# Notebook: a nanobody on the charged helical face of an acyl carrier-related protein

The target was the peptide maturation system acyl carrier-related protein from Ruminiclostridium, or possibly one domain of it. The binder was a nanobody, a single antibody domain that reaches its target mostly through three loops, CDR1, CDR2 and CDR3. Every structure and every binding outcome below is a model's computed estimate, reasonable perhaps, but never measured.

Target sequence: MEHIENRLDDIFKKRFGIEMSPIKEAVRDKKLLGQEFGMPPRDLLYLFFDVEEKFSIKIPQEAVASGEFSTYDGICKIIDNELRNE

Starting nanobody sequence: EVKLVESGGGLVQPGGSLRLSCAASGSPIRKFIMGWYRQTPGKQRDLVADISRLGNTLYGDSVKGRFTISRDNTKNTVYLQMNSLKPEDTAVYYCYGYRSYTLEYWGQGTQVTVSS

The two are predicted to dock like this:
Amino acid sequence: MEHIENRLDDIFKKRFGIEMSPIKEAVRDKKLLGQEFGMPPRDLLYLFFDVEEKFSIKIPQEAVASGEFSTYDGICKIIDNELRNE
Amino acid sequence: EVKLVESGGGLVQPGGSLRLSCAASGSPIRKFIMGWYRQTPGKQRDLVADISRLGNTLYGDSVKGRFTISRDNTKNTVYLQMNSLKPEDTAVYYCYGYRSYTLEYWGQGTQVTVSS
């Protein structure tokens, strides 16, 4: 998880200007579109494509449809599963 | 399973260069995120660099612009080119390979010492 988190945190920093490290424990299970981040829906789309590019994975549509791609922890789980399954 | 062996460490003067190698055996590294951490005694380990399966790189802030990670899947090896070395780069450098929480492997480390 540390390796996934390092790369994911870099995406948040470079794409959105968000430093995850100091806030991570408070927000890792919260909805990204909720008040903690205030992320607009289009930014979640940018995050989706950056995750696919930076991790070299394909995120399954069912993971998005099921709502897993909605929290920091959910995204980490998706990445871990996809690295394992390739 | 996967065994990682680092080489290329040693003593070098400030401003010098070293190239670390991480040779993998047991499985192809093609599907792994590969990378390097470093640790000095009494401190938390720091990310140095890692590289995705398709070559996307991530660097720690303190090494960006000076270090370059690369992979050669045909040789099952990852490299770290370290230029413009500083005394603060002195550490044990660990290679790692990651594919999932159950498929994570670490080398035993190689010492890099930057001193005049």

Residues are numbered sequentially along each chain, not by an antibody scheme.

The site poses a problem of mixed chemistry. The target's helices present acids (E2, D10, E53, D80) beside bases (R7, K13, K14, K54, R84), with H3 and N6 among them. Greasy surface is scarce, chiefly I4, F55 and L83, and S56 and E86 sit in loops. A binder must therefore pair charges of both signs while finding what nonpolar cover it can. In the starting model, the binder's D50 paired with the target's R7, its R45 with E2 and its D61 with K13, while several CDR3 side chains lay over H3 and the D80 to R84 stretch.

## L58->T

L58, at the end of the binder's CDR2, rested against the target's N6, R7 and D10. The mutation replaced its branched hydrocarbon side chain with a smaller one bearing a hydroxyl. From what the model says, L58->T likely diminishes binding, by a plain margin. The model did not settle on a placement for T58. The likely reason is that threonine offers less nonpolar surface to cover the three target residues. L58 stayed.

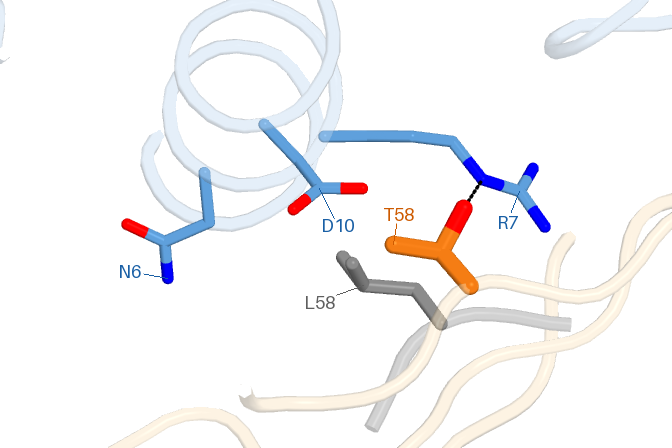
Close-up of L58->T, with the old side chain in gray, the new one in orange and the target's N6, R7 and D10 in blue. Throughout, dashed lines are the polar contacts of just the one model drawn; the discussion ignores those that don't recur across predictions.

## N56->Y

N56, also in CDR2, held the target's R7 twice, through a backbone hydrogen bond and a side-chain hydrogen bond, and lay against K54. Tyrosine put a large aromatic ring where a small amide had been. Against the running best, N56->Y likely loses on binding, plainly though not drastically. No reliable position emerged for Y56, so its contacts cannot be listed. Loss of the compact amide that bonded to R7 is a plausible cause. N56 was kept.

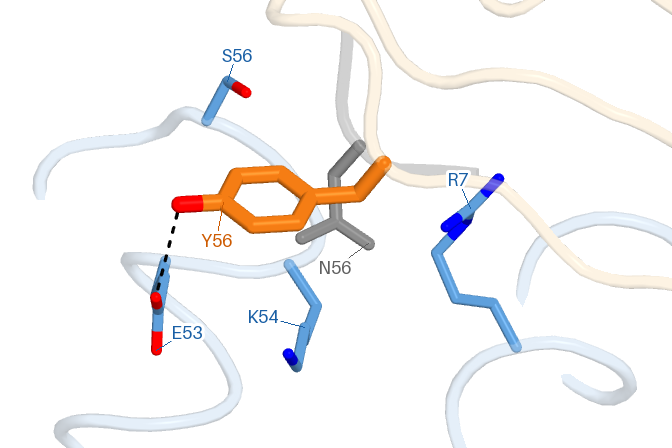
Close-up of N56->Y beside the target's R7, E53, K54 and S56.

## Y98->S

Y98 in CDR3 covered the target's H3, I4 and L83 and also made a hydrogen bond to D80. Serine keeps a hydroxyl but has no ring. Modeling suggested that, upon Y98->S, the binder lost affinity for the target, by a plain step. The placement of S98 was too uncertain to read. Serine is probably too small to replace the ring's cover over the nonpolar I4 and L83. The running best kept Y98.

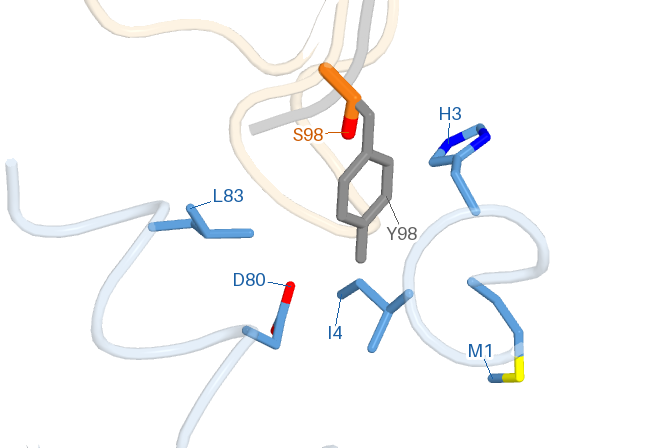
Close-up of Y98->S beside the target's M1, H3, I4, D80 and L83.

## S52->T

S52 in CDR2 made one contact, a hydrogen bond to the target's S56. Threonine keeps the hydroxyl and adds a methyl group. The predicted binding outcome for S52->T, with the running best as the point of comparison, is a plain gain. T52 kept the bond to S56 and now also rested on R7 and F55. Elsewhere, the binder's Y37 picked up a hydrogen bond to H3, while R53 no longer lay against L83. The extra methyl likely helped by adding nonpolar contact without giving up the polar one. T52 was carried forward.

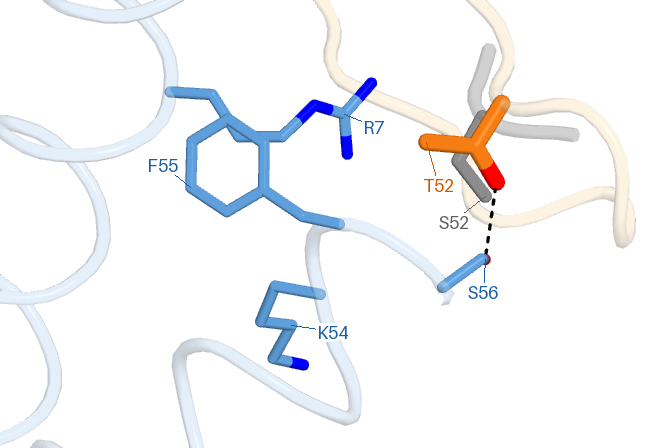
Close-up of S52->T beside the target's R7, K54, F55 and S56.

## I33->L

I33 in CDR1 sat against the target's L83, one nonpolar side chain on another. Leucine has the same number of carbons, branched differently. As a result of I33->L, affinity toward the target is predicted to be gained, again by a plain margin. Yet L33 made only faint contact with H3 and R7, and the contact with L83 was gone. The listed contacts do not explain this gain. L33 joined T52 in the running best.

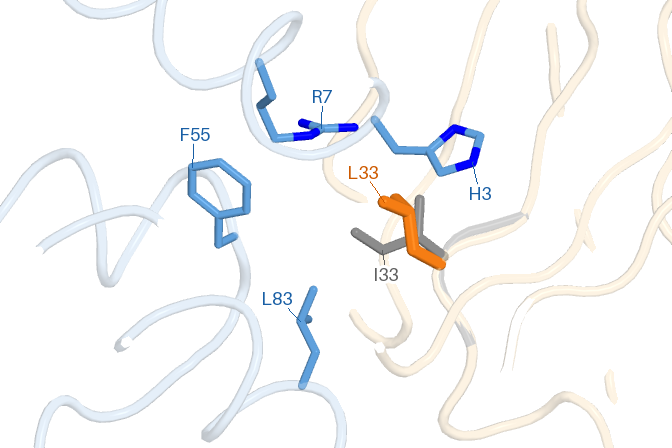
Close-up of I33->L beside the target's H3, R7, F55 and L83.

## K31->R, T57->D and Y96->H

This variant carried three mutations. K31 in CDR1 lay along the target's E86, and its side chain bonded to that residue's backbone. T57 in CDR2 only grazed R7. Y96 in CDR3 covered H3. The changes were one base for another, a neutral residue for an acid, and a phenol ring for an imidazole. With all three in place, the target was predicted to be engaged far worse than by the running best. None of the new side chains had a trustworthy position, and the loss cannot be assigned to any one of them. All three were dropped.

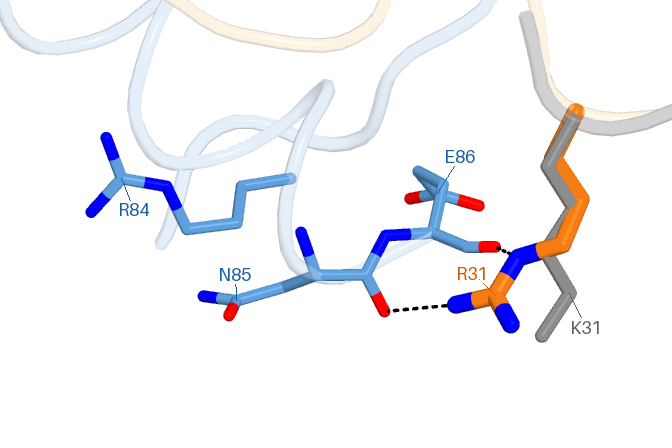
Close-up of K31->R beside the target's R84, N85 and E86.

## L58->F

Position 58 came up again, with L58 still against the target's N6, R7 and D10. Phenylalanine is nonpolar like leucine, but larger, flat and aromatic. From what the model says, L58->F likely diminishes binding, and by a large margin. F58 had no dependable placement. Since the smaller threonine also fell short, the spot seems to favor an aliphatic side chain of about leucine's size. L58 remained.

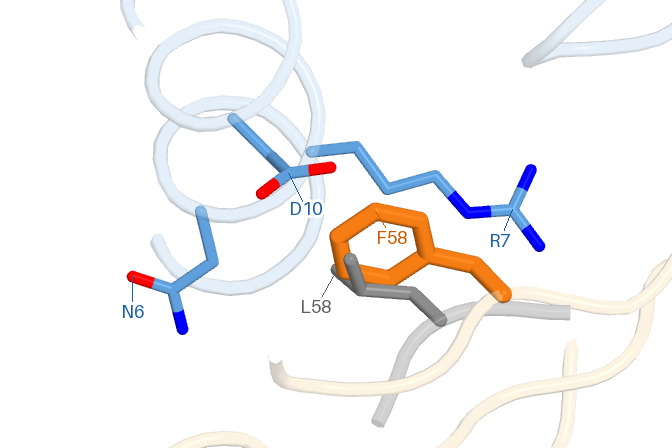
Close-up of L58->F beside the target's N6, R7 and D10.

## N56->M

N56 still made its two kinds of hydrogen bond to the target's R7 and its contact with K54. Methionine is flexible and largely nonpolar, with no amide. Against the running best, N56->M likely loses on binding, heavily. The model gave no clear position for M56. Both replacements tried here removed the amide, so its side-chain bond to R7 is probably worth keeping. N56 was retained.

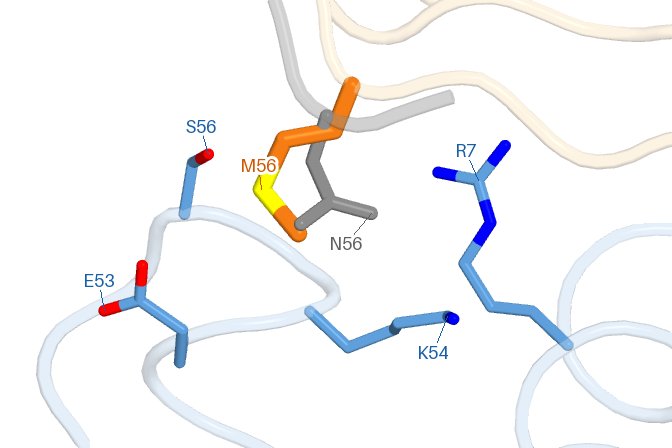
Close-up of N56->M beside the target's R7, E53, K54 and S56.

## K31->I, I51->A and Y96->F

Three mutations came together again. K31 bonded to the backbone of the target's E86 and lay against that residue, I51 in CDR2 brushed R7, and Y96 covered H3. Isoleucine removed a positive charge, alanine trimmed a nonpolar side chain, and phenylalanine removed only a hydroxyl. Modeling suggested that, upon this triple change, the binder lost much of its affinity for the target. I31 touched L83 and E86 only lightly, A51 still brushed R7, and F96 still covered H3. R53 gained a side-chain bond to the backbone of S56, but D50 lost its backbone bond to R7. Losing the lysine's charge beside acidic E86 may have contributed, though this variant cannot isolate it. None of the three was kept.

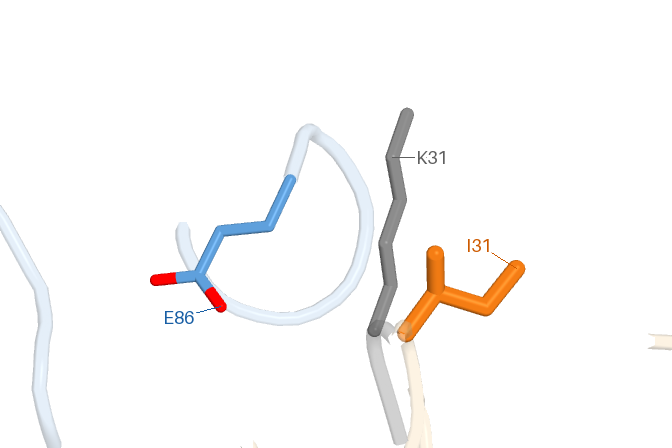
Close-up of K31->I beside the target's E86.

## R53->A

R53 in CDR2 formed a salt bridge with the target's E86 and lay against it. Alanine has neither the charge nor the reach. The predicted binding outcome for R53->A, with the running best as the point of comparison, is a plain loss. A53 held no lasting contact with the target. The missing partner for E86's negative charge is the likely reason. R53 stayed in place.

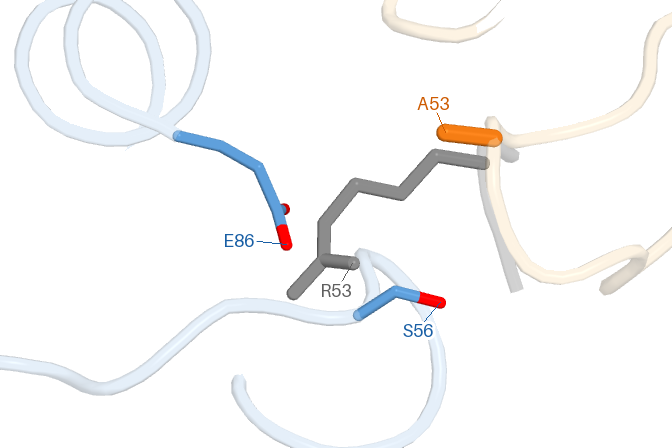
Close-up of R53->A beside the target's S56 and E86.

## Y96->F

Here the ring at position 96 was tested alone. Y96 lay over the target's H3, and phenylalanine differs from it only by the missing hydroxyl. As a result of Y96->F, affinity toward the target is predicted to be neither gained nor lost. F96 covered H3 as before, although D50 again lost its backbone bond to R7. The aromatic ring probably matters more here than the hydroxyl. The result also suggests that the heavy loss of the K31->I, I51->A and Y96->F variant did not come from F96 by itself. Y96 was left as it was.

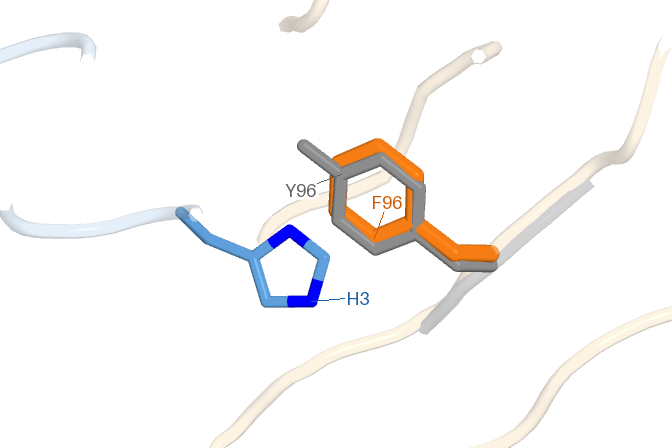
Close-up of Y96->F beside the target's H3.

## R53->T

R53 again began with its salt bridge to the target's E86. Threonine is short, polar and uncharged. With R53->T in place, the target was predicted to be engaged worse than by the running best, by a plain margin. T53 reached S56 only faintly and no longer met E86. A hydroxyl evidently did not make up for the lost charge, in line with the alanine result. R53 was kept.

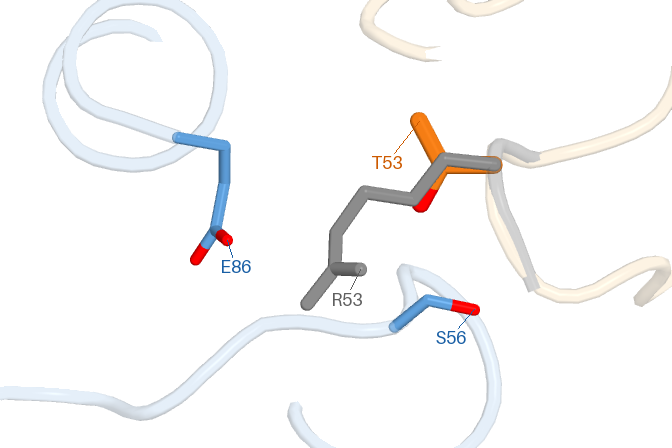
Close-up of R53->T beside the target's S56 and E86.

## Y96->D

This mutation replaced the ring over the target's H3 with a short acid. From what the model says, Y96->D likely diminishes binding, and strongly. The contacts alone would not have suggested it. D96 still lay against H3 and even bonded to it, R53 and R99 gained side-chain bonds to the backbones of S56 and L83, and E104 moved against H3. Losing the aromatic ring, which phenylalanine had preserved, is one possible reason. Y96 stayed.

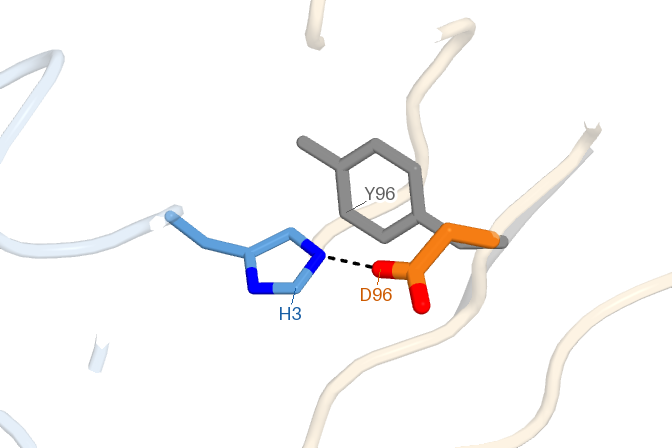
Close-up of Y96->D beside the target's H3.

## D50->T

D50 in CDR2 met the target's R7 with both a salt bridge and a backbone hydrogen bond. Threonine is uncharged. Against the running best, D50->T likely loses on binding, by a wide margin. T50 could not be placed with confidence. The simplest inference is that R7 lost the negative charge that had paired with it. D50 was retained.

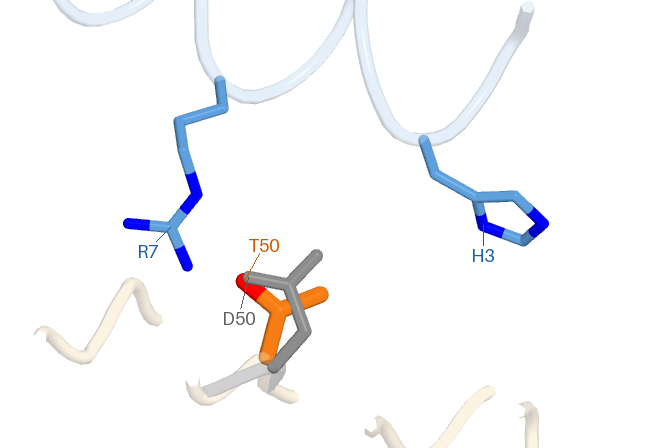
Close-up of D50->T, with the variant laid onto the earlier design's pose, beside the target's H3 and R7.

## R99->K

R99 in CDR3 shared a backbone-to-backbone hydrogen bond with the target's R84, and its side chain bonded to the backbones of R84 and E86. Lysine keeps the positive charge on a slimmer side chain. Modeling suggested that, upon R99->K, the binder gained affinity for the target, by a plain step. K99 kept the backbone pairing, bonded through its side chain to the backbone of L83, and lay against R84. R53 also regained a side-chain bond to the backbone of S56. Contacts were exchanged more than added, so the cause remains unclear. K99 entered the running best.

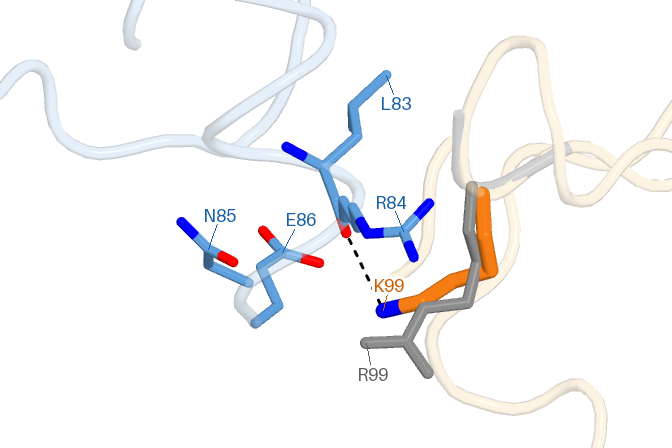
Close-up of R99->K beside the target's L83, R84, N85 and E86.

## I51->V, T57->P and Y98->R

I51 and T57 each only brushed the target's R7, while Y98 covered H3, I4 and L83 and bonded to D80. Valine shortened one nonpolar side chain, proline brought a rigid ring, and arginine exchanged an aromatic side chain for a charged one. The predicted binding outcome for this triple variant, with the running best as the point of comparison, is a large loss. None of the new residues had a firm position. Losing the tyrosine's nonpolar cover may have played a part, as Y98->S had suggested, but the three effects cannot be separated. All were set aside.

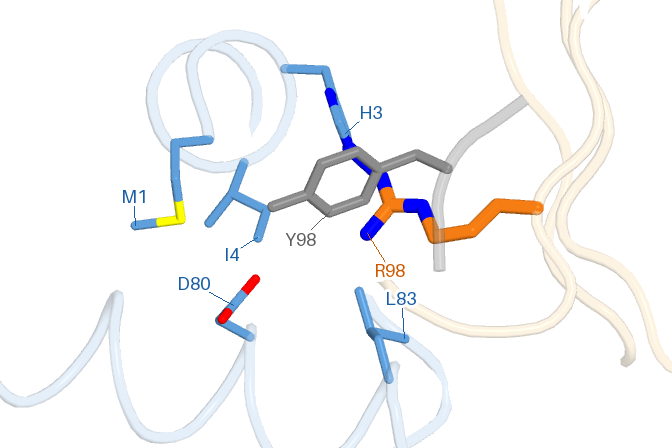
Close-up of Y98->R beside the target's M1, H3, I4, D80 and L83.

## R53->K, S100->G and Y101->K

R53 bonded to the backbone of the target's S56 and paired with E86. In CDR3, S100 bonded to R84 and lay against it, and Y101 made a backbone bond to D80. Lysine kept the charge at 53, glycine removed the side chain at 100, and a second lysine replaced the tyrosine at 101. As a result of the three together, affinity toward the target is predicted to be gained, plainly. K53 kept the salt bridge to E86 and rested on S56. G100 made only light contacts, but K101 kept the backbone bond to D80, added a hydrogen bond to N81, and lay against N81 and R84. L103 moved onto R84 as K99 moved off it. The new contacts of K101 may have helped, but no variant tested it alone. All three were carried forward.

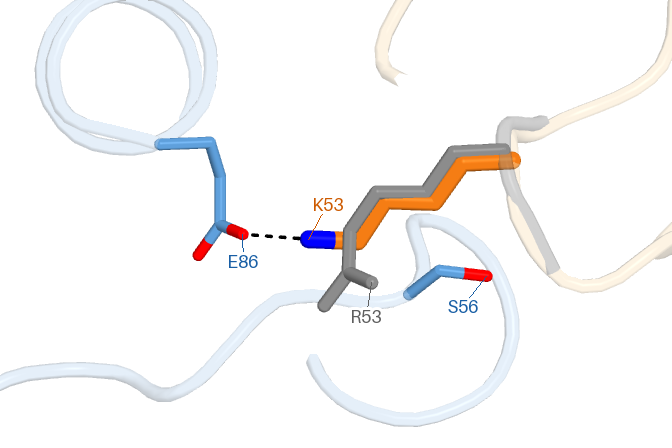
Close-up of R53->K beside the target's S56 and E86.

## L54->R

L54 in CDR2 lay against the target's S56. Arginine is longer and positively charged. With L54->R in place, the target was predicted to be engaged about as well as by the running best. R54 rested on S56 just as L54 had, so the main contact was unchanged, which may be why little shifted. L54 was kept.

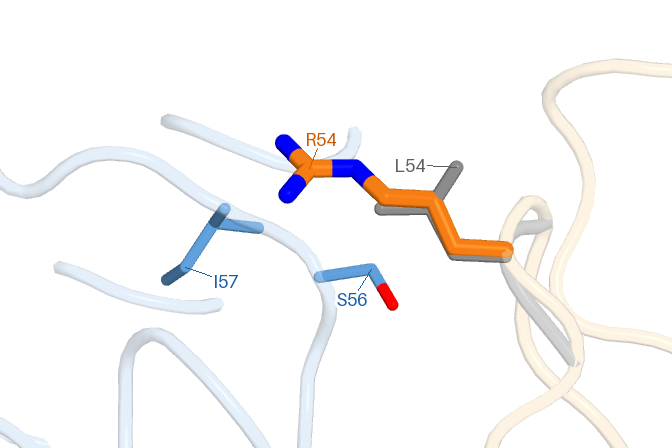
Close-up of L54->R beside the target's S56 and I57.

## The final sequence

The best design overall was the running best with L33, T52, K53, K99, G100 and K101. It was predicted to bind far better than the starting nanobody, and the model was confident of its interface. Whether it binds in reality is unknown.

Final nanobody sequence: EVKLVESGGGLVQPGGSLRLSCAASGSPIRKFLMGWYRQTPGKQRDLVADITKLGNTLYGDSVKGRFTISRDNTKNTVYLQMNSLKPEDTAVYYCYGYKGKTLEYWGQGTQVTVSS

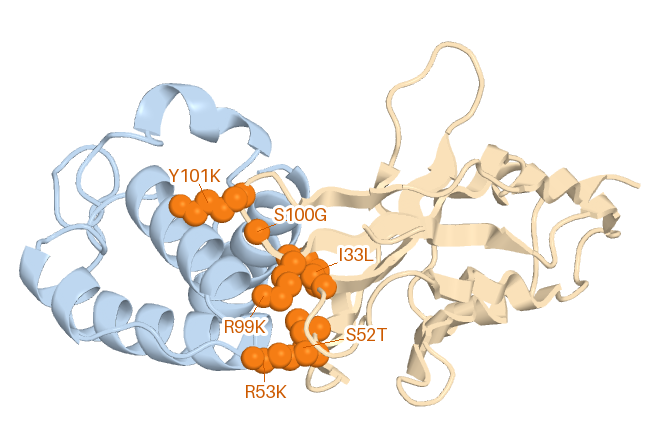
The whole final complex, with the target in pale blue, the binder in pale orange, and the side chains that differ from the start as orange spheres.

## What this target wants from a binder

The predictions favor a binder that answers the target's charges and keeps well-sized nonpolar side chains between them. In CDR2, position 50 wants an acid for the target's R7, and position 56 wants asparagine for the same residue. Position 58 favors leucine over a smaller polar or a larger aromatic side chain. Threonine suits position 52, pairing a hydroxyl for S56 with a methyl near F55. Position 53 should stay positive to meet E86: alanine and threonine both lost ground there, while lysine was accepted in a winning combination. Position 54 tolerated either leucine or arginine.

In CDR3, position 96 wants an aromatic ring over H3. Tyrosine and phenylalanine were predicted equal, aspartate is to be avoided, and histidine was never judged alone. Position 98 favors tyrosine, though the evidence against arginine is confounded by its companions. Lysine did better than arginine at 99. Glycine at 100 and lysine at 101 remain promising but were not tested separately.

In CDR1, leucine was favored at 33 for reasons the contacts do not show. Lysine at 31 is the cautious choice, since its replacements were tried only in groups, as were those at 51 and 57. The framework contacts, including R45 with E2 and D61 with K13, were never tested and are best left alone. The broader caution comes from Y96->D: a variant can show more contacts and still be predicted to bind much worse.